# Tuning a minibinder against ribosome-binding factor A

The target is ribosome-binding factor A from Eubacteriales.

Target sequence: MMLRSDRVGEEIKKVVADLIQNEIEDPRLPDLTTVTAVEVTRDLSYATIYVSALGNGDQIETTLSVMESAKKFIRYRIGQEIRLRNVPEIRFKYDNSIAEGNRISRIIDEVIAKDKLRRESNDLLNRKSKE

Starting binder: SNLENLIKQLEKLLMKPGTGFSENEKKEFLKFLKKLRKLVREKEPDDPEVIKEIMLYIFAGGFVVNMKDPKTAILAIDEAIDVLNQ

Backbone model:
Amino acid sequence: MMLRSDRVGEEIKKVVADLIQNEIEDPRLPDLTTVTAVEVTRDLSYATIYVSALGNGDQIETTLSVMESAKKFIRYRIGQEIRLRNVPEIRFKYDNSIAEGNRISRIIDEVIAKDKLRRESNDLLNRKSKE
Amino acid sequence: SNLENLIKQLEKLLMKPGTGFSENEKKEFLKFLKKLRKLVREKEPDDPEVIKEIMLYIFAGGFVVNMKDPKTAILAIDEAIDVLNQ
Repeated sequence: MMLRSDRVGEEIKKVVADLIQNEIEDPRLPDLTTVTAVEVTRDLSYATIYVSALGNGDQIETTLSVMESAKKFIRYRIGQEIRLRNVPEIRFKYDNSIAEGNRISRIIDEVIAKDKLRRESNDLLNRKSKE
Repeated sequence: SNLENLIKQLEKLLMKPGTGFSENEKKEFLKFLKKLRKLVREKEPDDPEVIKEIMLYIFAGGFVVNMKDPKTAILAIDEAIDVLNQ
């Protein structure tokens, strides 16, 4: 059974993701800006919205600045789209777990290595079938 | 969904000037992105660890698009597809 705060968090995540895609038109907003998590306090007073964006780390301040400048608009839309007695006060934090450069580099290396292994495996199977 | 919105953003990134992709490479990458978007809609993944893994591959694809390496970008998206087919 899901806590009410967890359900509210999931609804906020959907609303904010749609706003980022369709309605936040600030040209400073980085590519691939996305909501990775929303944490709502049990009393529903505060919601922390975690965001990530494409970059080498230099986009963090800009991403948060854009989200903060849209804070009132985002909070208003949350109140319109989710049935709540009181709309939580929202805060933005950056999620470093996804767009961190070393992690992305390791993923890229892993993808290349896996493809190389597939090609080598296919070569071995072809040799065996020729015996 | 949040993954669908992220995939759409990657499509927009691909269409920006200066990516280094040929028109045929863009068409091929778009085919993989459309396949991924369709699978996300069909599977409706809800496991946070699965969603995070797919996001990581999409971000890797975006990083490699900015590095002008179409072959590796396609491989990253193909890995995201493989996650959904497991």

Every structure and outcome here comes from a model's prediction, and none from an experiment.

## Helix 3 and the contacts that flank it

Modeling suggests that, with K16R+L56Q, the binder gains affinity for the target. In a binder loop, Arg16 keeps the salt bridge that lysine made with the target's Asp31. On helix 3, Gln56 lies against the target's Ile98 and Arg103 as leucine did, but also reaches Ile107 and hydrogen bonds to the backbone of Ser97. Glutamine's polar tip may suit this mix of greasy side chains and available backbone, though either change could be responsible. Both carry forward.

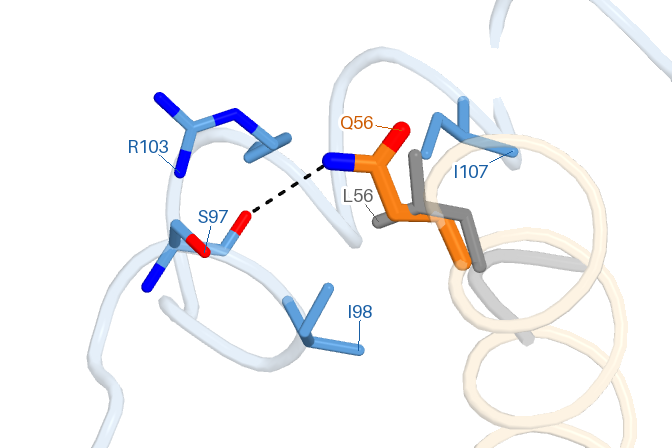
L56Q beside the target's Ser97, Ile98, Arg103 and Ile107, with the old side chain gray, the new one orange and target residues blue. Only one of the repeated predictions is pictured each time, with dashes for its possible hydrogen bonds; some don't hold up in repeat predictions, and the text doesn't count them.

Predicted affinity for the K52A+Q56K variant drops sharply, and the model cannot place it reliably. Alanine gives up the binder's Lys52 contacts with the target's Ser97 and Ile98. Lys56 replaces a neutral amide with a positive charge near the target's Arg103, which may repel it.

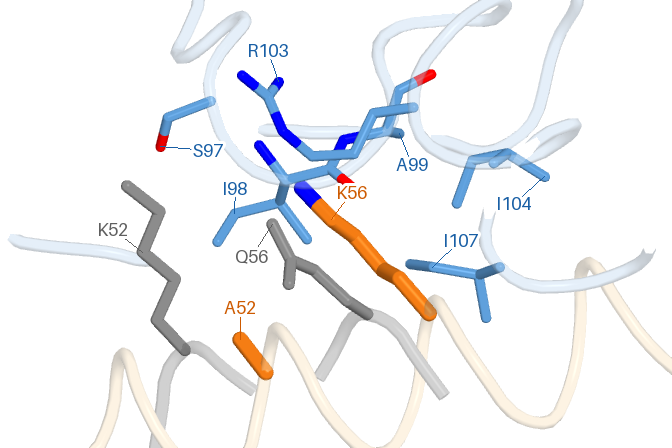
K52A+Q56K, overlaid on the earlier pose, near the target's Ser97, Ile98 and Arg103.

The binder bearing R16K+Y57N is predicted to stick far less well than the best design so far, with no dependable docking. Lys16 merely restores the starting residue, so suspicion falls on Asn57. It is small and polar, a poor substitute for a tyrosine ring that covered the target's Ile107 and Val111.

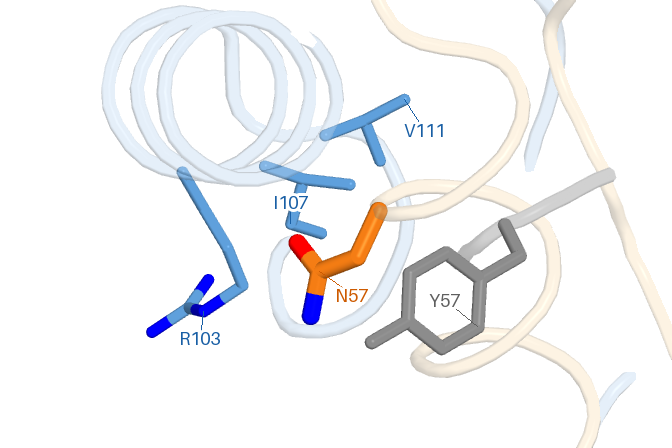
Y57N, overlaid on the earlier pose, near the target's Arg103, Ile107 and Val111.

In the model, the binder bearing N2E+M55A badly underperforms the best design so far. On helix 1, Glu2 trades a hydrogen bond to the backbone of the target's Val35 for a salt bridge with its Lys13. On helix 3, Ala55 lacks methionine's reach to the target's Ile98. The binder's Leu6, Lys52 and Phe59 also shed contacts, suggesting a looser fit that new polar bonds cannot offset.

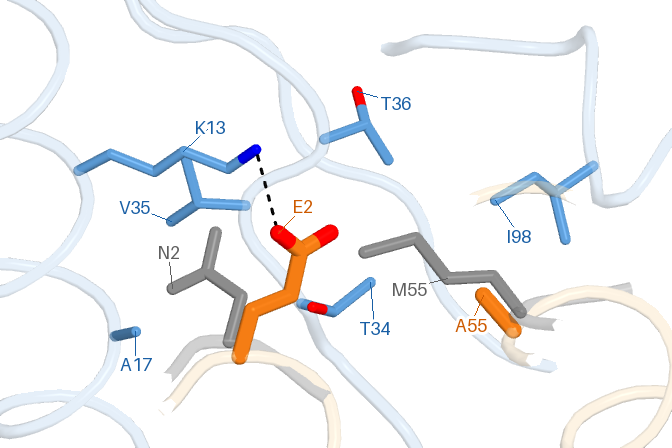
N2E+M55A with the target's Lys13, Val35 and Ile98.

R16K+Q56M is expected to make the binder far less potent, and its position on the target becomes uncertain. Methionine cannot form the binder's Gln56 hydrogen bond to the target's Ser97 backbone. Yet the starting design docks with Lys16 and a nonpolar Leu56, so that loss alone is an incomplete explanation.

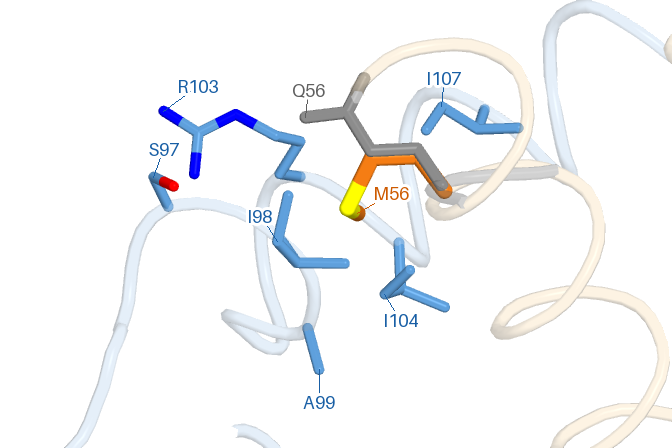
Q56M, overlaid on the earlier pose, near the target's Ser97, Ile98 and Arg103.

Modeling suggests that, with K8S+K71W+A76Y, the binder loses much of its affinity, and no convincing complex emerges. Serine shortens a helix 1 side chain that rested against the target's Gln21. On helix 4, tryptophan removes a like charge near the target's Arg119, while tyrosine replaces an alanine that only grazed its Val111. The two large rings may crowd the interface.

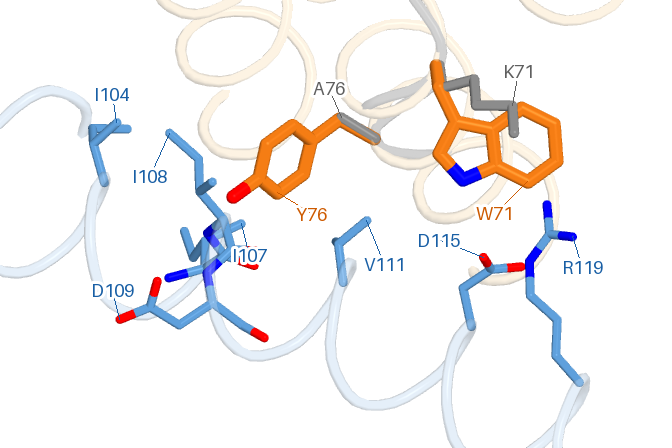
K71W+A76Y, overlaid on the earlier pose, near the target's Val111, Asp115 and Arg119.

## The hydrophobic patch around the target's Leu54

Predicted affinity for the F32K+F63L variant goes up. The binder's position 32, on helix 2, has no lasting contact with the target either way. On helix 3, Leu63 keeps the target's Ile108 but gives up phenylalanine's contacts with Leu54 and Ile104. Meanwhile the binder's Gln56 and Phe59 both reach that Ile104, and Gln56 bonds to the target's Ile98 backbone. A smaller side chain may let its neighbors settle, although Lys32 could also contribute. Both changes are kept.

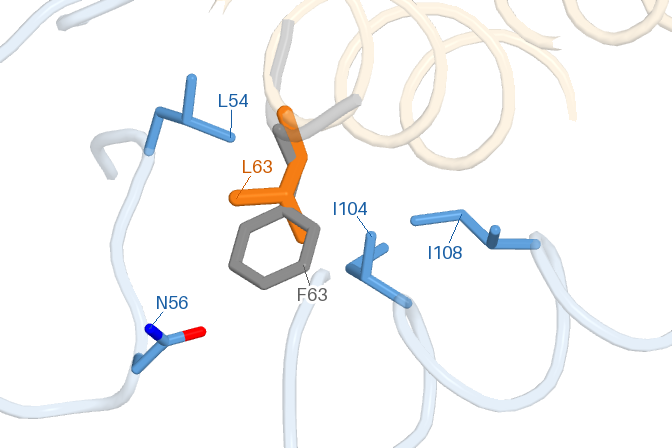
F63L among the target's Leu54, Ile104 and Ile108.

The binder bearing K8E+I58V+L63M is predicted to stick about as well as the best design so far. Glu8 hydrogen bonds to the target's Gln21, but the binder's Lys12 loses its bond to that residue's backbone. Val58, like isoleucine, just brushes the target's Leu32, and Met63 regains the target's Leu54 and Ile104. Extra contact brings no clear benefit here, and the changes are dropped.

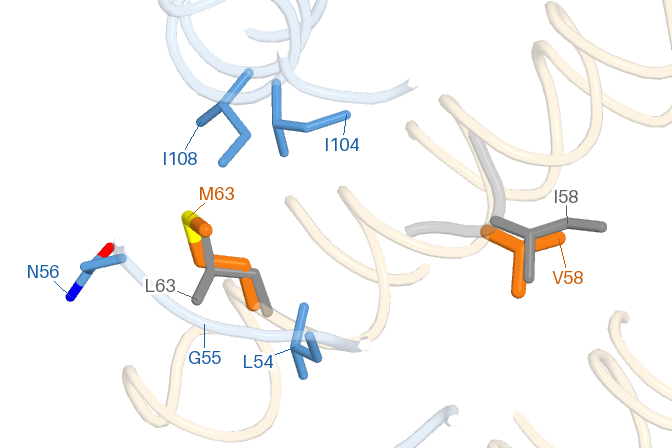
I58V+L63M with the target's Leu54, Ile104 and Ile108.

The binder bearing N5K+F59K falls far short of the best design so far in the model, which finds no trustworthy placement. The binder's Asn5 made only glancing contacts, whereas its Phe59 nestled among the target's Thr34, Ser52, Ala53, Leu54, Ile98 and Ile104. Putting a charge in that largely nonpolar pocket is the likelier problem.

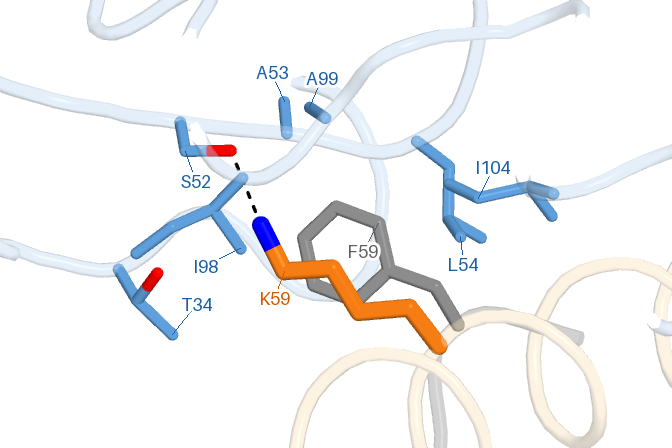
F59K among the target's Thr34, Ser52, Leu54, Ile98 and Ile104.

## Polar contacts and the rim of the interface

Q9N+Q56M is expected to leave the binder much less potent. On helix 1, the shorter Asn9 loses glutamine's hydrogen bonds to the backbone of the target's Leu32 and Thr33. Met56 keeps the same target neighbors as glutamine but loses the bond to the Ile98 backbone. With the packing at 56 preserved, the missing hydrogen bonds are a plausible cause.

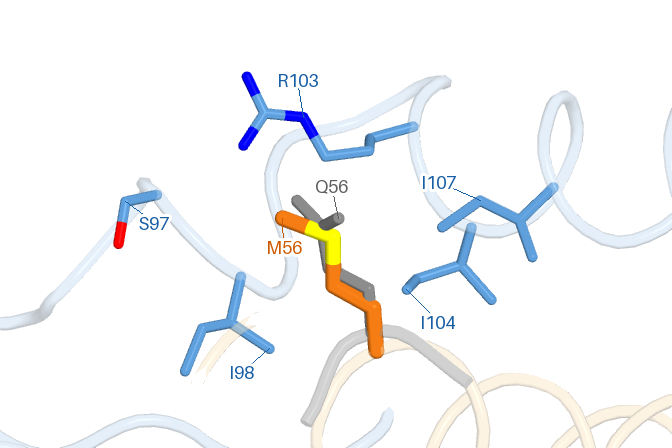
Q56M with the target's Ile98, Arg103, Ile104 and Ile107.

Modeling suggests that, with L10A+K52R, the binder loses affinity. Its position 10 only skims the target's Leu32 before and after. Arg52 still meets the target's Ser97, but lacks lysine's hydrogen bond to that backbone and its contact with Ile98. Keeping the charge may not preserve the fit, though Ala10 could also weaken the binder's own packing.

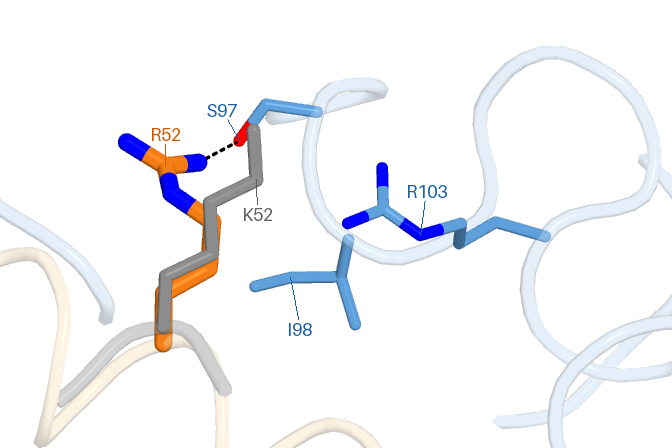
K52R near the target's Ser97, Ile98 and Arg103.

Predicted affinity for the Q56N+I58V variant falls steeply. Asn56 has glutamine's amide on a shorter stem. It retains the target's Ile107 but loses Ile98, Arg103, Ile104 and the backbone hydrogen bond. Val58 remains marginal and appeared earlier in a neutral variant, so lost reach at 56 is the more likely cause.

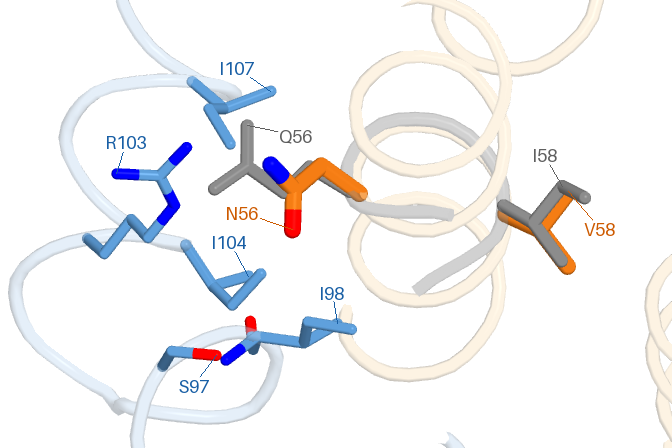
Q56N+I58V with the target's Ile98, Arg103, Ile104 and Ile107.

The binder bearing L13K+T72L is predicted to stick less well than the best design so far. Lys13 adds a salt bridge to the target's Asp31, and Leu72 on helix 4 touches the target's Val111 as well as Ile112. However, the binder's Lys71 loses its salt bridge to the target's Asp115, and the binder's Glu79 no longer leans on the target's Lys114. The bulkier leucine may be nudging helix 4 aside.

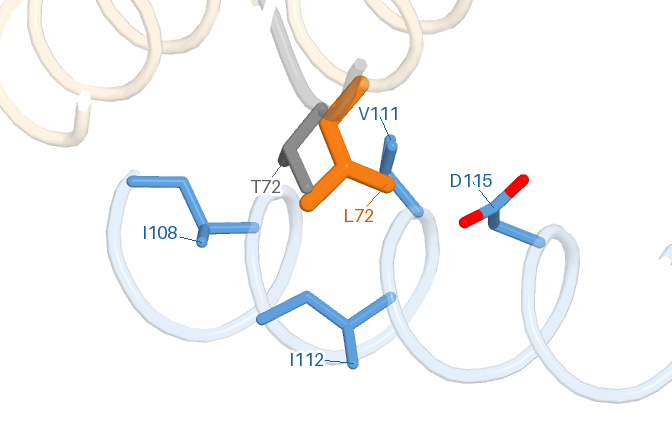
T72L beside the target's Val111, Ile112 and Asp115.

In the model, the binder bearing M55I+A76D does far worse than the best design so far and finds no settled position. Branched isoleucine may not reach the target's Ile98 as the binder's flexible Met55 did, and Asp76 puts a charge beside the target's nonpolar Val111. Either could be costly.

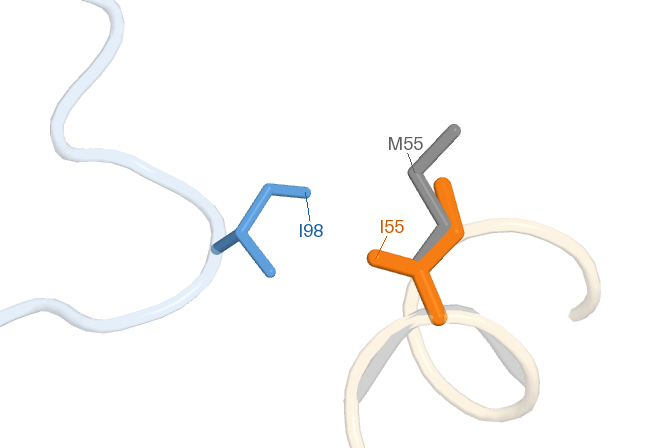
M55I, overlaid on the earlier pose, near the target's Ile98.

## The face of helix 3

K52V+G62M is expected to make the binder far less potent, with no reliable binding arrangement. Valine cannot supply the binder's Lys52 hydrogen bond to the target's Ser97 backbone. Methionine adds bulk where the binder's Gly62 sat just within reach of the target's Leu32 and Leu54, perhaps more than fits.

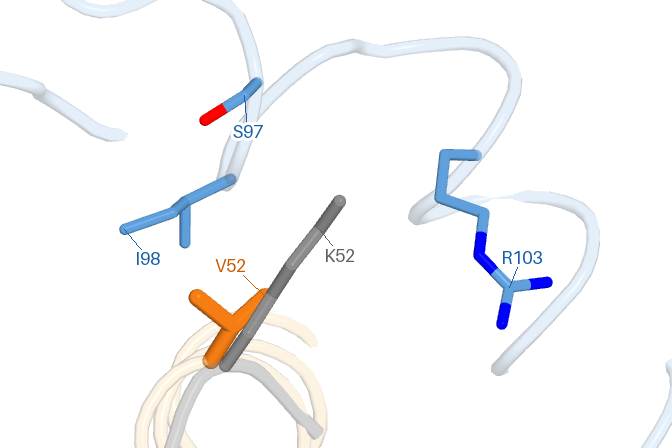
K52V near the target's Ser97, Ile98 and Arg103.

Modeling suggests that, with Q9T+F59V, the binder loses a great deal of affinity, and its docking is unresolved. Thr9 is probably too short for glutamine's bonds to the target's Leu32 and Thr33 backbone. Val59 stays hydrophobic but offers much less surface to the target pocket that held phenylalanine.

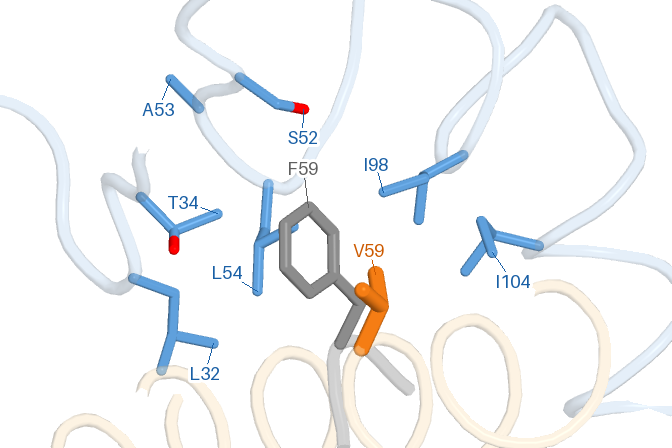
F59V among the target's Thr34, Leu54, Ile98 and Ile104.

Predicted affinity for the K52Q+A60L variant goes far down. Leu60 presses against the target's Ile107, Ile108 and Val111, where alanine made only light contact. But Gln52 keeps just a faint touch on the target's Ser97, and the binder's Gln56 loses both the target's Ile104 and its bond to the Ile98 backbone. Leucine may prop helix 3 away, or the loss of lysine may loosen it.

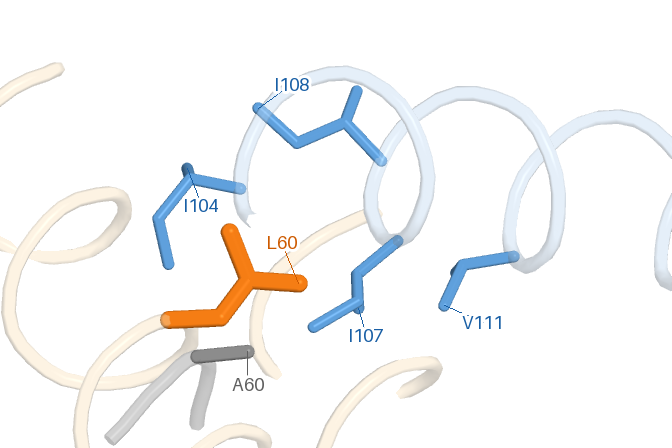
A60L against the target's Ile107, Ile108 and Val111.

The binder bearing L6F+Q9I+F59L is predicted to stick far less well than the best design so far, and the model cannot settle on a complex. Phe6 enlarges a side chain already resting on the target's Leu32 and Thr34, Ile9 cannot make glutamine's hydrogen bonds, and Leu59 removes the ring from the pocket. Any of these could account for the loss.

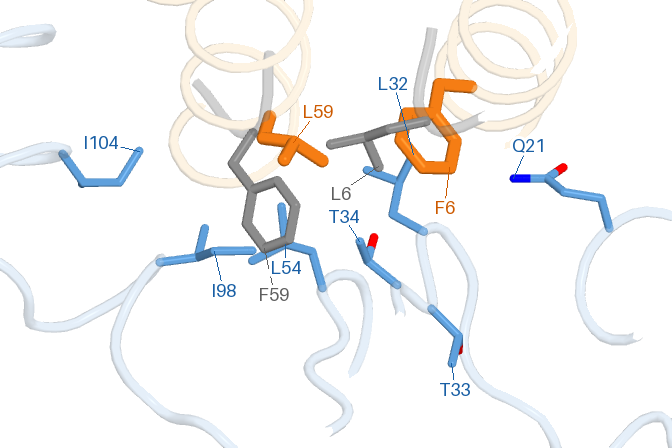
L6F+F59L with the target's Leu32, Thr34, Leu54 and Ile98.

In the model, the binder bearing V50I+V64A+N66L outperforms the best design so far. Position 50 stays clear of the target. Ala64 eases off the target's Ile108, while Leu66 rests against its Leu54, a better chemical match than asparagine. The binder's Ala60, Leu63 and Thr72 pick up the target's Ile107, Ile104 and Ile108, respectively, as Gln56 and Leu63 each give up a contact. The gain may come from this repacking, with no single change isolated. All three are kept.

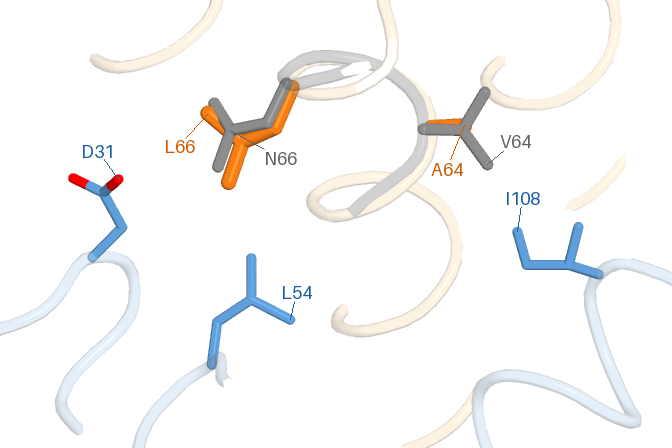
V64A+N66L with the target's Asp31, Leu54 and Ile108.

## What this target wants

The best design overall carries K16R+F32K+V50I+L56Q+F63L+V64A+N66L. Its predicted binding is far better than the starting design's, and its interface is modeled with confidence.

Final binder: SNLENLIKQLEKLLMRPGTGFSENEKKEFLKKLKKLRKLVREKEPDDPEIIKEIMQYIFAGGLAVLMKDPKTAILAIDEAIDVLNQ

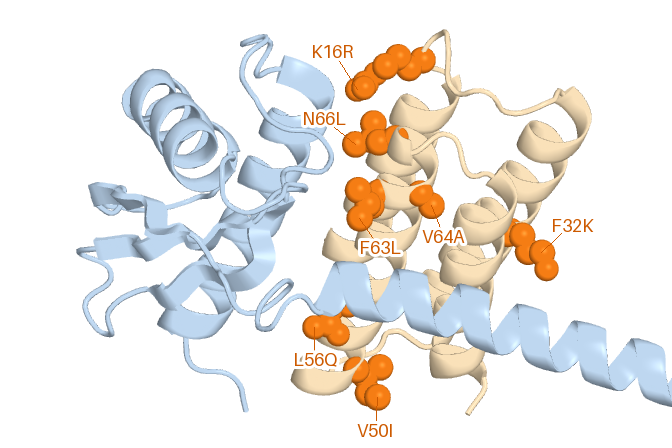
The final complex, with the target pale blue, the binder pale orange and side chains that differ from the start as orange spheres.

Because changes always came in groups, lessons about single positions are inferences. The predictions favor an interface centered on the binder's helix 3, with an aromatic Phe59 in the pocket lined by the target's Thr34, Leu54, Ile98 and Ile104. Around it, the binder's Met55, Tyr57, Leu63 and Leu66 cover hydrophobic surface, while positions 60, 62 and 64 are small. Methionine also appears acceptable at 63.

The predictions also favor long polar side chains that can reach the target's backbone: Gln9 toward Thr33, Lys52 toward Ser97 and Gln56 toward Ile98. At the edges, the binder's Arg16, Lys71 and Glu79 pair with the target's Asp31, Asp115 and Lys114, respectively.

They argue against shortening those polar side chains, putting a charge or a smaller residue at 59, and adding bulk or charge at 76 or bulk at 60, 62 or 72. A new contact is best judged by whether the existing ones survive it.